# A minibinder for Mytilus glutaredoxin-2

The target was mitochondrial glutaredoxin-2 from Mytilus.

Target sequence: MGSQQSSSPSQNKPPTFDTEEHKFIFDNVHNNCVTVFSKTSCIHCTNTKKLFNEIGVPYKAIEINKMESGHKVQEVLADITKQNTVPRVFVNGECIGGASDTRALHQAGQLLRMIQKCKIK

Starting binder: QISIVDEMGLSKEEEEKFYRAWFAFDREIFKKKKILTEKEAKKIFEKTFRKVVGKKLAEAVFKKNDELYEEYGYSLYRYDETEEERKNQ

Modelled complex:
């Protein structure tokens, strides 16, 4: 008779905000200058990380395929960015897009300027 | 590590609204496809927060953000501060 009716309700309601994953994403993107949500098997993710290495910029890689809750994190990222692919790149707390977006900003000289503003005054 | 949410002591419901508002703001900035001035970014930030969390909570967020910025240089929104600063001479 160990029935405990305090267990969580059914989780089929999609509109309920998953605060834990949103907090996880928010905290990482606001406490690191560059955050890359990534999968270790993704070539575009690897090339994006390589770009940051080449310009000498530290970054936090979050390998969602290595996380127990990685699928849920990816769902939340898709909901908040409206893009379901990796990499998802954040600079100074703001999403700048994926691999091609990051490369375009770099080629335009804007990526380094955004990075230089990390830890402003 | 700084968390404005922890600093404000928000209820669970308020915390949910805060994250929705911030990510809605981030999505609006992303749609612009350019680096915004402080005035542009602040306008979008404040409009989005008032809409999503309501006026009272939004004003508390704005006040706390200003306090954390003054004390630690922390801000919820980013912009081309260098250009803005030079042009404000």
């Amino acid at each position: 008779m160990g029935s405990q009716q305090s267990s969580s309700p059914s989780q089929n309601k999609p509109p309920t905000f998953d605060t834990e994953e949103h907090k996880f994403i928010f905290d990482n993107v606001h406490n690191n200058c560059v955050t890359v949500f990534s999968k270790t098997s993704c070539i575009h993710c690897t090339n994006t990380k390589k770009l940051f290495n080449e310009i000498g910029v530290p970054y936090k890689a979050i390998e969602i395929n290595k996380m127990e809750s990685g699928h849920k994190v990816q769902e939340v990222l898709a909901d908040i960015t409206k893009q379901n692919t990796v990499p998802r790149v954040f600079v100074n707390g703001e999403c700048i897009g994926g691999a091609s977006d990051t490369r375009a900003l770099h080629q335009a000289g804007q990526l380094l300027r955004m990075i230089q503003k990390c830890k402003i005054k | 590590q700084i968390s404005i949410v922890d600093e404000m002591g928000l209820s669970k419901e308020e915390e949910e609204k805060f994250y929705r508002a911030w990510f809605a703001f981030d999505r609006e900035i992303f749609k612009k496809k350019k680096i915004l001035t402080e005035k542009e970014a602040k306008k979008i930030f404040e409009k989005t927060f008032r809409k999503v969390v309501g006026k009272k909570l939004a004003e508390a967020v704005f006040k706390k953000n200003d306090e954390l910025y003054e004390e630690y240089g922390y801000s919820l929104y980013r912009y081309d501060e260098t250009e803005e600063e030079r042009k404000n001479q």

All structures and outcomes described here were computed, not measured.

## Trial 1

Swapping in Gln1Ser, Glu15Arg and Arg20Trp was predicted to weaken binding. Binder Gln1 had touched target Asn31, Glu15 had grazed target Thr19 and Lys23, and Arg20 had rested on target Phe17. Arginine near Lys23 may have been repelled, but the variant could not be placed reliably, leaving the cause open.

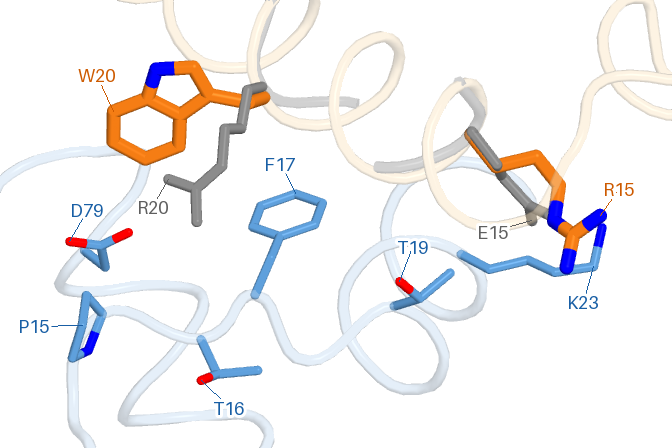
Arg20Trp and Glu15Arg overlaid on the earlier pose near target Phe17, Thr19 and Lys23, with old side chains gray, new ones orange and target residues blue. Dashes in these pictures mark polar contacts in a single prediction; some don't hold up in repeat predictions, and the text doesn't count them.

## Trial 2

For Phe18Leu with Glu85Ser, computed binding fell below that of the working design, still the starting binder. Phe18, in the binder's second helix, had lain against target Phe26, whereas Glu85 had no lasting partner. Losing an aromatic pairing may have mattered, although the new binding geometry was uncertain.

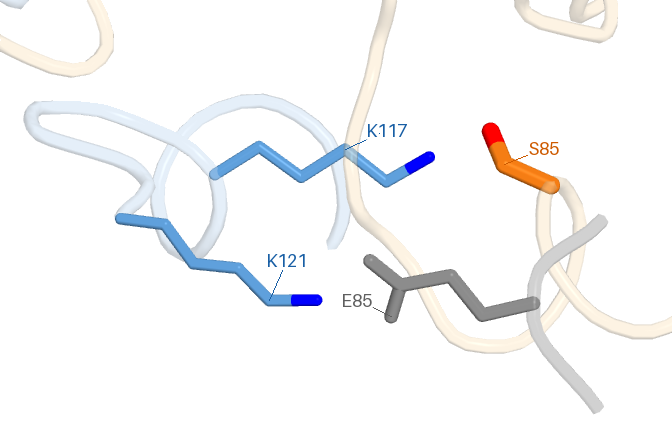
Glu85Ser overlaid on the earlier pose, with target Lys117 and Lys121.

## Trial 3

The binder bearing Ile2Phe and Arg27Val was expected to engage the target less tightly. Binder Ile2 had only brushed target Asn31, while Arg27 had leaned on target Ile80 and Lys82. Valine removed a like charge beside that lysine but perhaps lacked the reach to replace those contacts. No dependable complex emerged to test this.

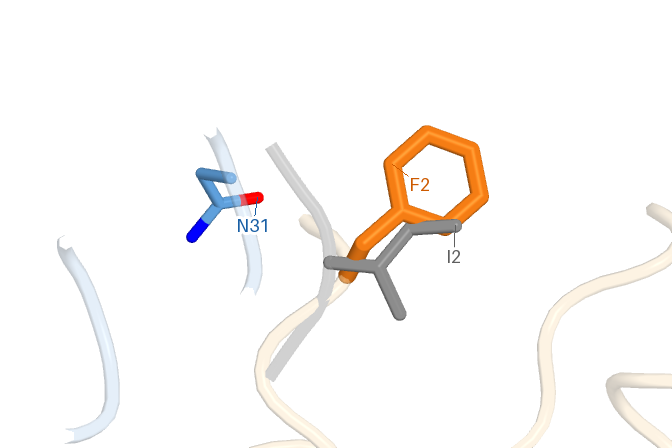
Ile2Phe overlaid on the earlier pose, with target Asn31.

## Trial 4

Introducing Glu16Tyr, Phe30Arg and Ile35Pro gave a weaker predicted binder. The original residues had met, respectively, target Phe17, the strand residues Ile96 and Gly97, and the helix bearing Gln110 and Met114. A charge at the nonpolar strand patch was a plausible liability, but the variant's placement was too doubtful to assign blame.

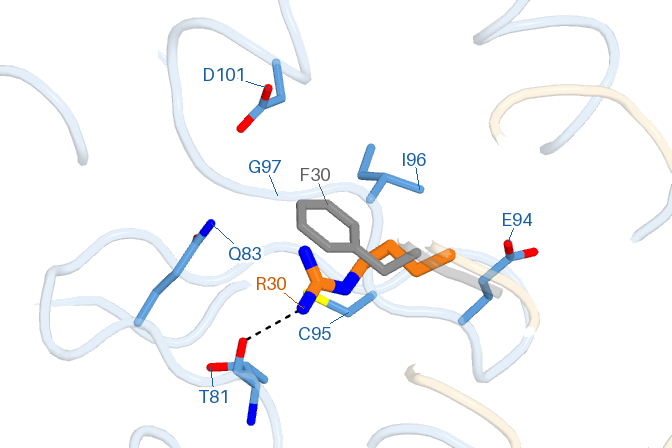
Phe30Arg with target Thr81, Ile96, Gly97 and Asp101.

## Trial 5

Gln1His with Asp6Glu brought a loss in modelled binding. Binder Gln1 had contacted target Asn31, and Asp6, in the first helix, had formed a salt bridge with target Lys23. Glutamate kept the charge on a longer arm, which may have fitted poorly, though the new contacts could not be established.

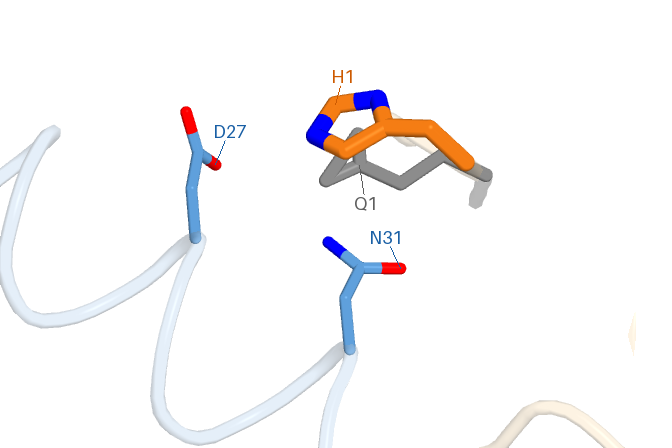
Gln1His with target Asp27 and Asn31.

## Trial 6

With Gln1Tyr, Asp6Glu and Arg78Tyr, the binder was predicted to hold the target less tightly. Its loop residue Arg78 had skimmed target Asn92, and again no trustworthy arrangement was found. Every variant that replaced binder Gln1 or Asp6 had lost ground, but neither position had been changed alone.

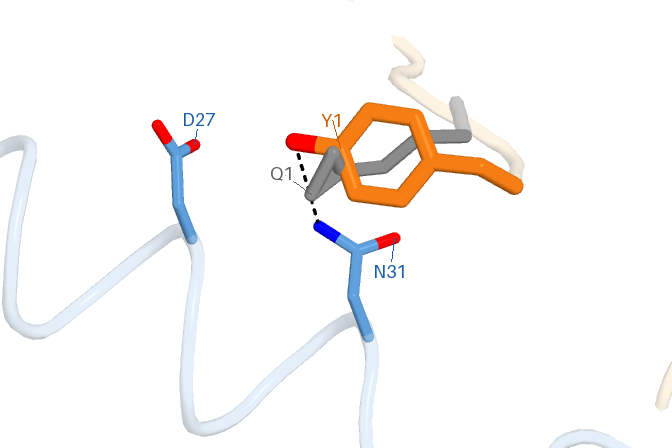
Gln1Tyr with target Asp27 and Asn31.

## Trial 7

Swapping in Tyr72Asp, Asp80Tyr and Glu81Ile made a stronger predicted binder. Binder position 72 had no regular target contact before or after. In the binder's loop, Tyr80 touched target Lys117 more lightly than aspartate had, and Ile81 lost glutamate's faint contact with it. These contacts did not explain the gain. All three swaps entered the working design.

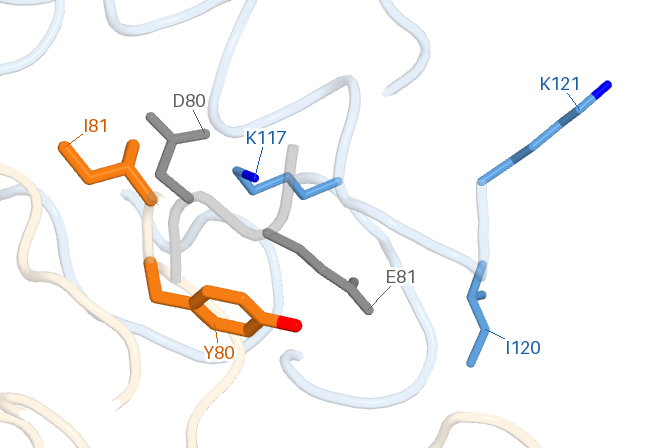
Asp80Tyr and Glu81Ile with target Lys117, Ile120 and Lys121.

## Trial 8

For Asp26Gln with Phe30Trp, the result was a large predicted gain. Binder Asp26 had hydrogen-bonded to the backbone of target Cys95, but sat beside the like-charged Glu94. Neutral glutamine gave up that bond and settled against target Ile80. Trp30 kept phenylalanine's contacts with target Ile96 and Gly97 and extended to Ile80 and Thr81.

Nearby, binder Trp22 traded target Gly93 for Val29, Phe23 gained target Val76, and Arg27 eased away from target Lys82. Relieved repulsion and broader nonpolar burial could both have contributed. Both swaps were carried forward.

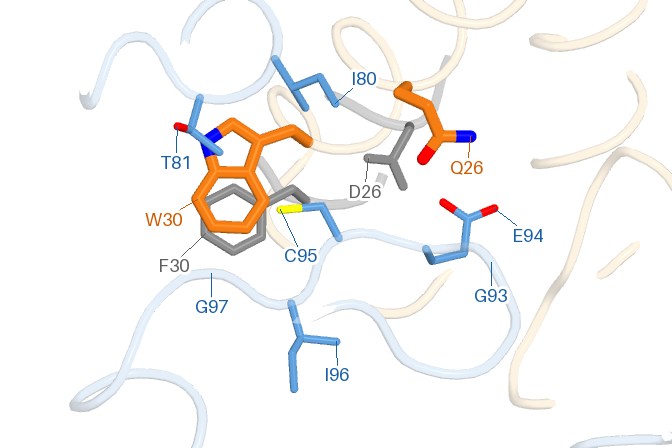
Phe30Trp and Asp26Gln with target Ile80, Thr81, Glu94, Cys95, Ile96 and Gly97.

## Trial 9

The binder bearing Ile2Pro, Gly9Asn and Trp30Ala engaged the target less tightly in the prediction. Binder positions 2 and 9 stayed clear of the target, while alanine surrendered all of tryptophan's contacts. The vacated patch was the likeliest cause, despite a new contact between binder Val5 and target Phe26.

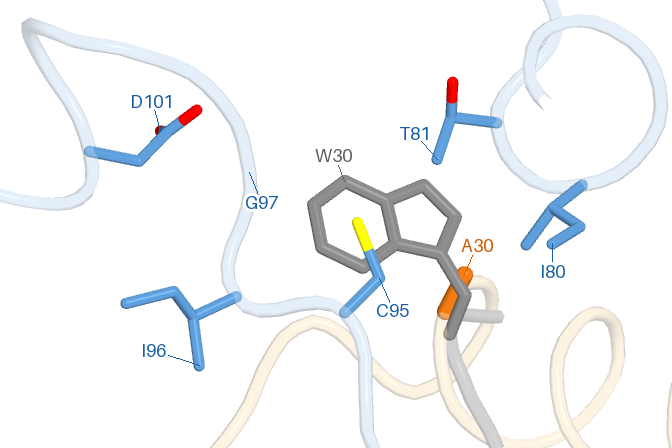
Trp30Ala with target Ile80, Thr81, Ile96 and Gly97.

## Trial 10

Introducing Glu16Gln, Tyr19His and Arg78Lys left a much weaker predicted binder. Binder Gln16 lost target Thr19 and scarcely met Phe17. His19 retained target Lys23 and Phe26 but lost Thr19 and His22. Lys78 still touched target Asn92, without arginine's hydrogen bonds to its side chain and backbone. Even similar side chains evidently thinned the interface, though no one swap could be singled out.

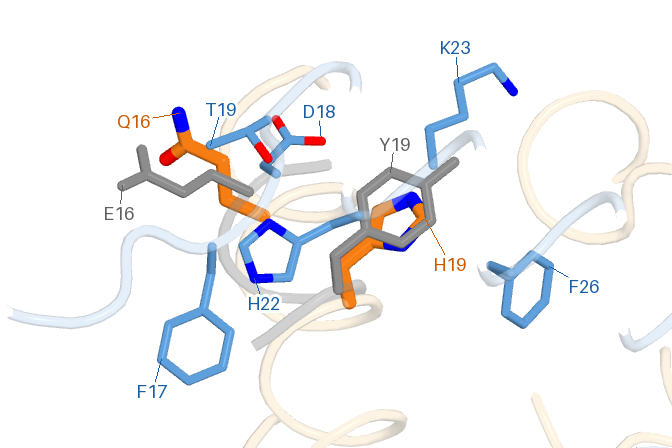
Tyr19His and Glu16Gln with target Phe17, Thr19, His22, Lys23 and Phe26.

## Trial 11

Gln26Glu, Leu76Ala and Tyr80Lys produced a large loss in computed binding. The replaced residues had rested on target Ile80, Phe26 and Met114, respectively. The swaps restored an acid near target Glu94, shortened a hydrophobic side chain and put a positive charge near target Lys117. Any could have hurt, and the complex was too uncertain to distinguish them.

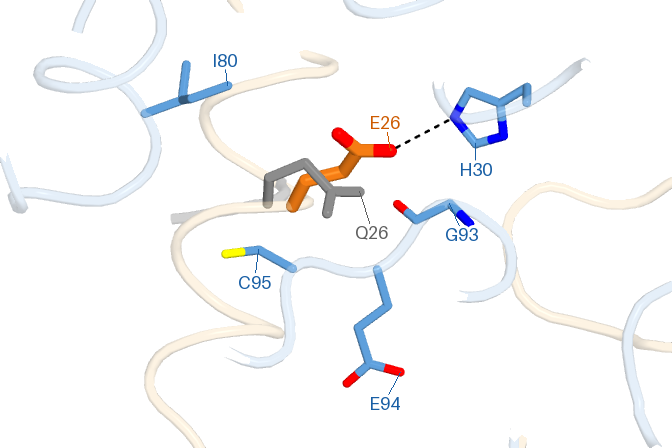
Gln26Glu with target Ile80, Gly93, Glu94 and Cys95.

## Trial 12

With Phe18Gln and Leu76Ala, the binder was expected to engage the target far less tightly. Both original side chains had pressed against target Phe26, and neither replacement did. Binder Tyr19 also lost target His22, and Tyr80 lost target Met114. New contacts from binder Gln26 to target Gly93 and from Ile35 to target Leu105 did not compensate, suggesting that hydrophobic cover over Phe26 mattered.

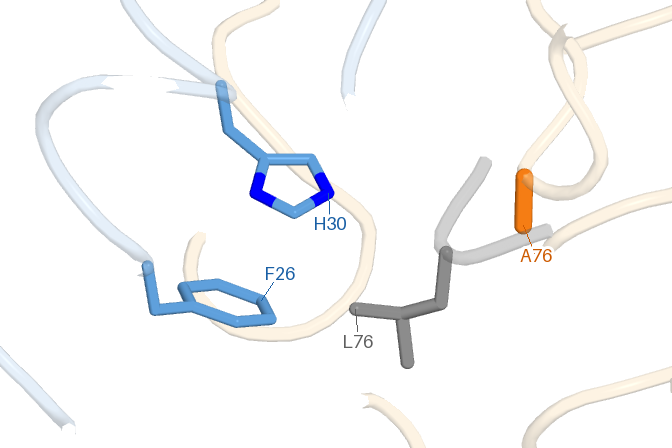
Leu76Ala with target Phe26 and His30.

## Trial 13

Swapping in Phe25Arg and Ala60Leu left predicted binding about the same. Binder Arg25 turned a glancing contact with target Glu94 into a salt bridge, while position 60 stayed off the interface. Binder Ser3, Val5 and Gln26 gained contacts with target Lys23, Phe26 and Gly93, respectively. The added contacts brought no net benefit, and neither swap was kept.

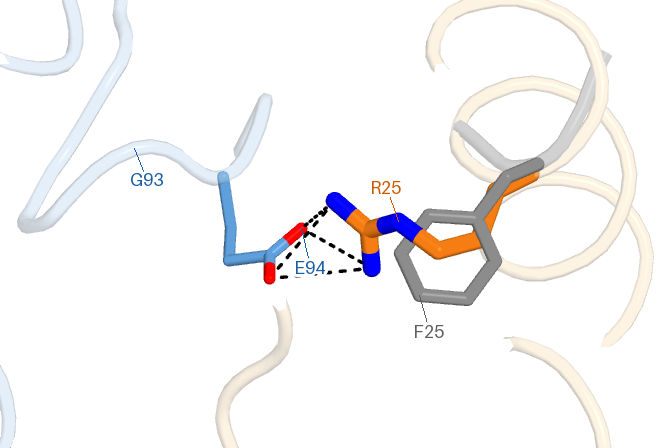
Phe25Arg with target Gly93 and Glu94.

## Trial 14

For Arg20Val, Trp30Met and Gln89Trp, modelled binding was a step down. Binder Val20 lost target Phe17, and Met30 touched target Cys95 in place of the broad patch tryptophan had covered. Trp89 settled against target Gln110 and Arg113, and Ile35 gained target Met114, apparently too little to offset the losses.

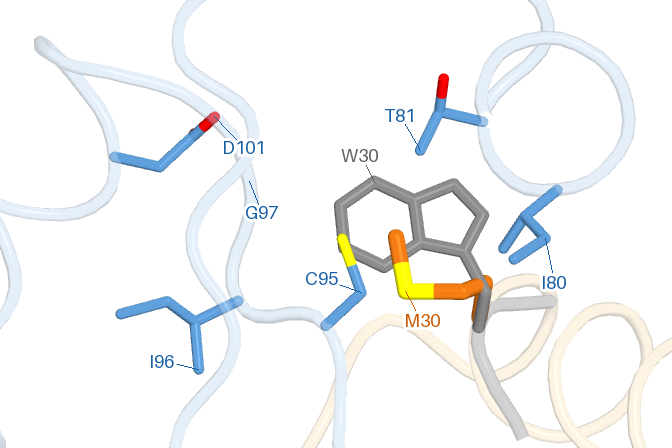
Trp30Met with target Ile80, Thr81, Cys95, Ile96 and Gly97.

## Trial 15

The binder bearing Glu16Lys, Phe23Asn and Arg27Ala was predicted to bind less tightly. Binder Lys16 kept target Phe17 but lost Thr19. Phe23 had nestled among target His22, Ile25, Val76 and Ile80, whereas asparagine only hydrogen-bonded to His22. Ala27 lost target Asp79 and Ile80. Contacts also shifted elsewhere, with binder Arg78 releasing target Asn92. Trading nonpolar burial for a hydrogen bond probably contributed to the decline.

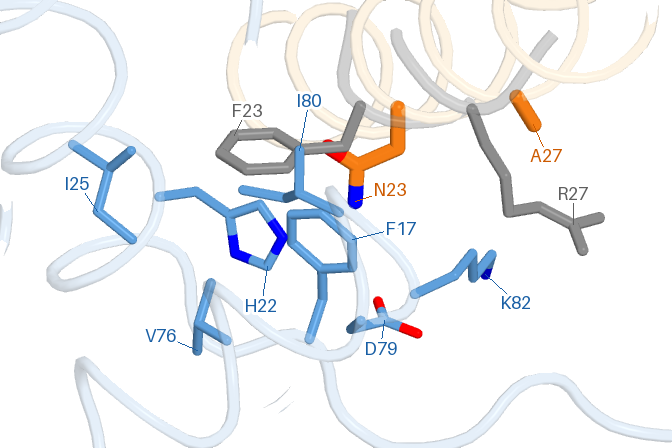
Phe23Asn and Arg27Ala with target His22, Ile25, Val76, Asp79 and Ile80.

## Trial 16

Introducing Trp30Tyr and Ser75Asn gave an about equally good predicted binder. Tyr30 kept target Thr81, Ile96 and Gly97, lost Ile80, and added a hydrogen bond to Asp101. Binder Asn75 dropped serine's faint contact with target His30. Another aromatic ring thus seemed able to serve at binder position 30, but the working design stayed unchanged.

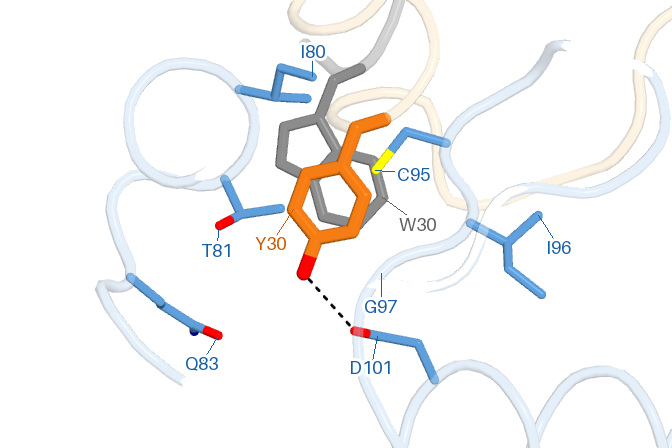
Trp30Tyr with target Ile80, Thr81, Ile96, Gly97 and Asp101.

## Trial 17

Glu16Tyr, Arg20Met and Phe23Tyr led to a large predicted loss. Binder Glu16 and Arg20 had both contacted target Phe17, and Phe23 had occupied the largely nonpolar site by target Ile25, Val76 and Ile80. An added hydroxyl may have been hard to accommodate there, but without a credible complex this remained conjecture.

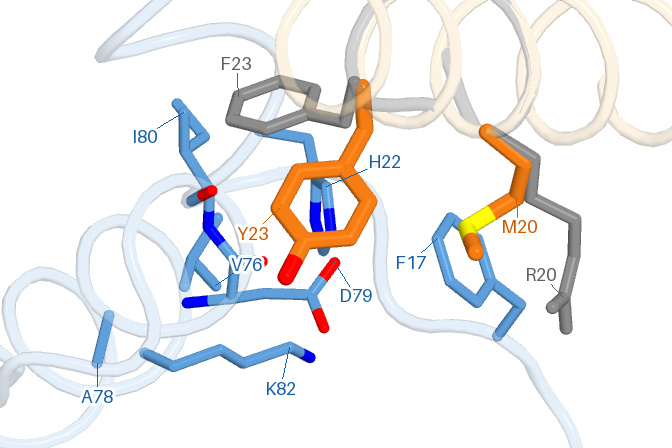
Phe23Tyr and Arg20Met overlaid on the earlier pose, with target Phe17, His22, Val76 and Ile80.

## Trial 18

With Phe25Arg, Ile29Val and Tyr69Phe, the binder was predicted to engage the target more tightly. Binder Arg25 again formed a salt bridge with target Glu94, Val29 lost isoleucine's slight contact with that residue, and position 69 stayed off the interface. Binder Gln26 gained a hydrogen bond to the backbone of target Gly93, and Ile35 met target Met114.

The same salt bridge and backbone bond had accompanied parity in trial 13, so they alone did not explain the gain. All three swaps were kept.

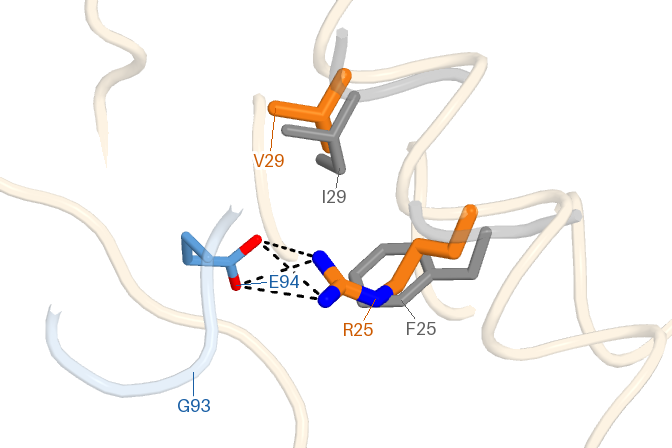
Phe25Arg and Ile29Val with target Gly93 and Glu94.

## The resulting design

The best design combined the swaps from trials 7, 8 and 18. It had a confidently modelled interface and far better predicted binding than the starting binder.

Final binder: QISIVDEMGLSKEEEEKFYRAWFARQREVWKKKKILTEKEAKKIFEKTFRKVVGKKLAEAVFKKNDELFEEDGYSLYRYYITEEERKNQ

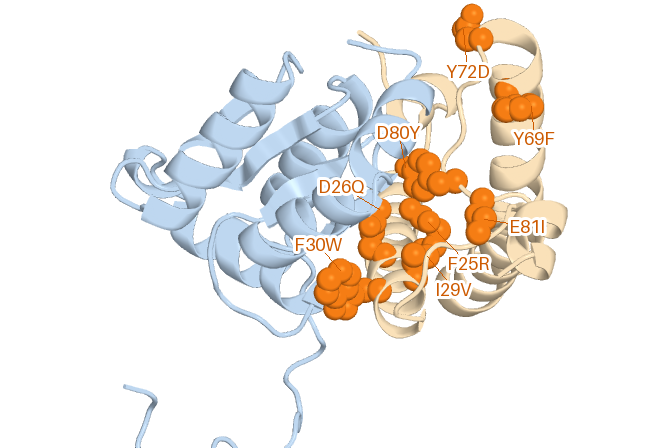
The final complex, with the target pale blue, the binder pale orange and the changed side chains as orange spheres.

## What the target wanted

The predictions favored an aromatic face on the binder's second helix. Phe18, Tyr19 and Trp22, helped by the loop residue Leu76, covered target Phe26 and its neighbors. Binder Phe23 filled the site by target Ile25, Val76 and Ile80. Binder position 30 did best with tryptophan or tyrosine over target Thr81, Ile96 and Gly97.

Around target Glu94, the favored combination was neutral Gln26, finally hydrogen-bonded to that side chain and the adjacent backbone, with Arg25 supplying an opposite charge. At the margins, the best design kept binder Glu16 and Arg20 against target Phe17, Arg78 hydrogen-bonded to target Asn92, and Ile35 and Tyr80 against target Met114.

The predictions disfavored an acid at binder position 26, smaller or more polar replacements at 18, 19, 23 and 76, tyrosine at 23, and nonaromatic residues at 30. Because swaps always came in groups, these preferences were inferences, best supported where several trials agreed.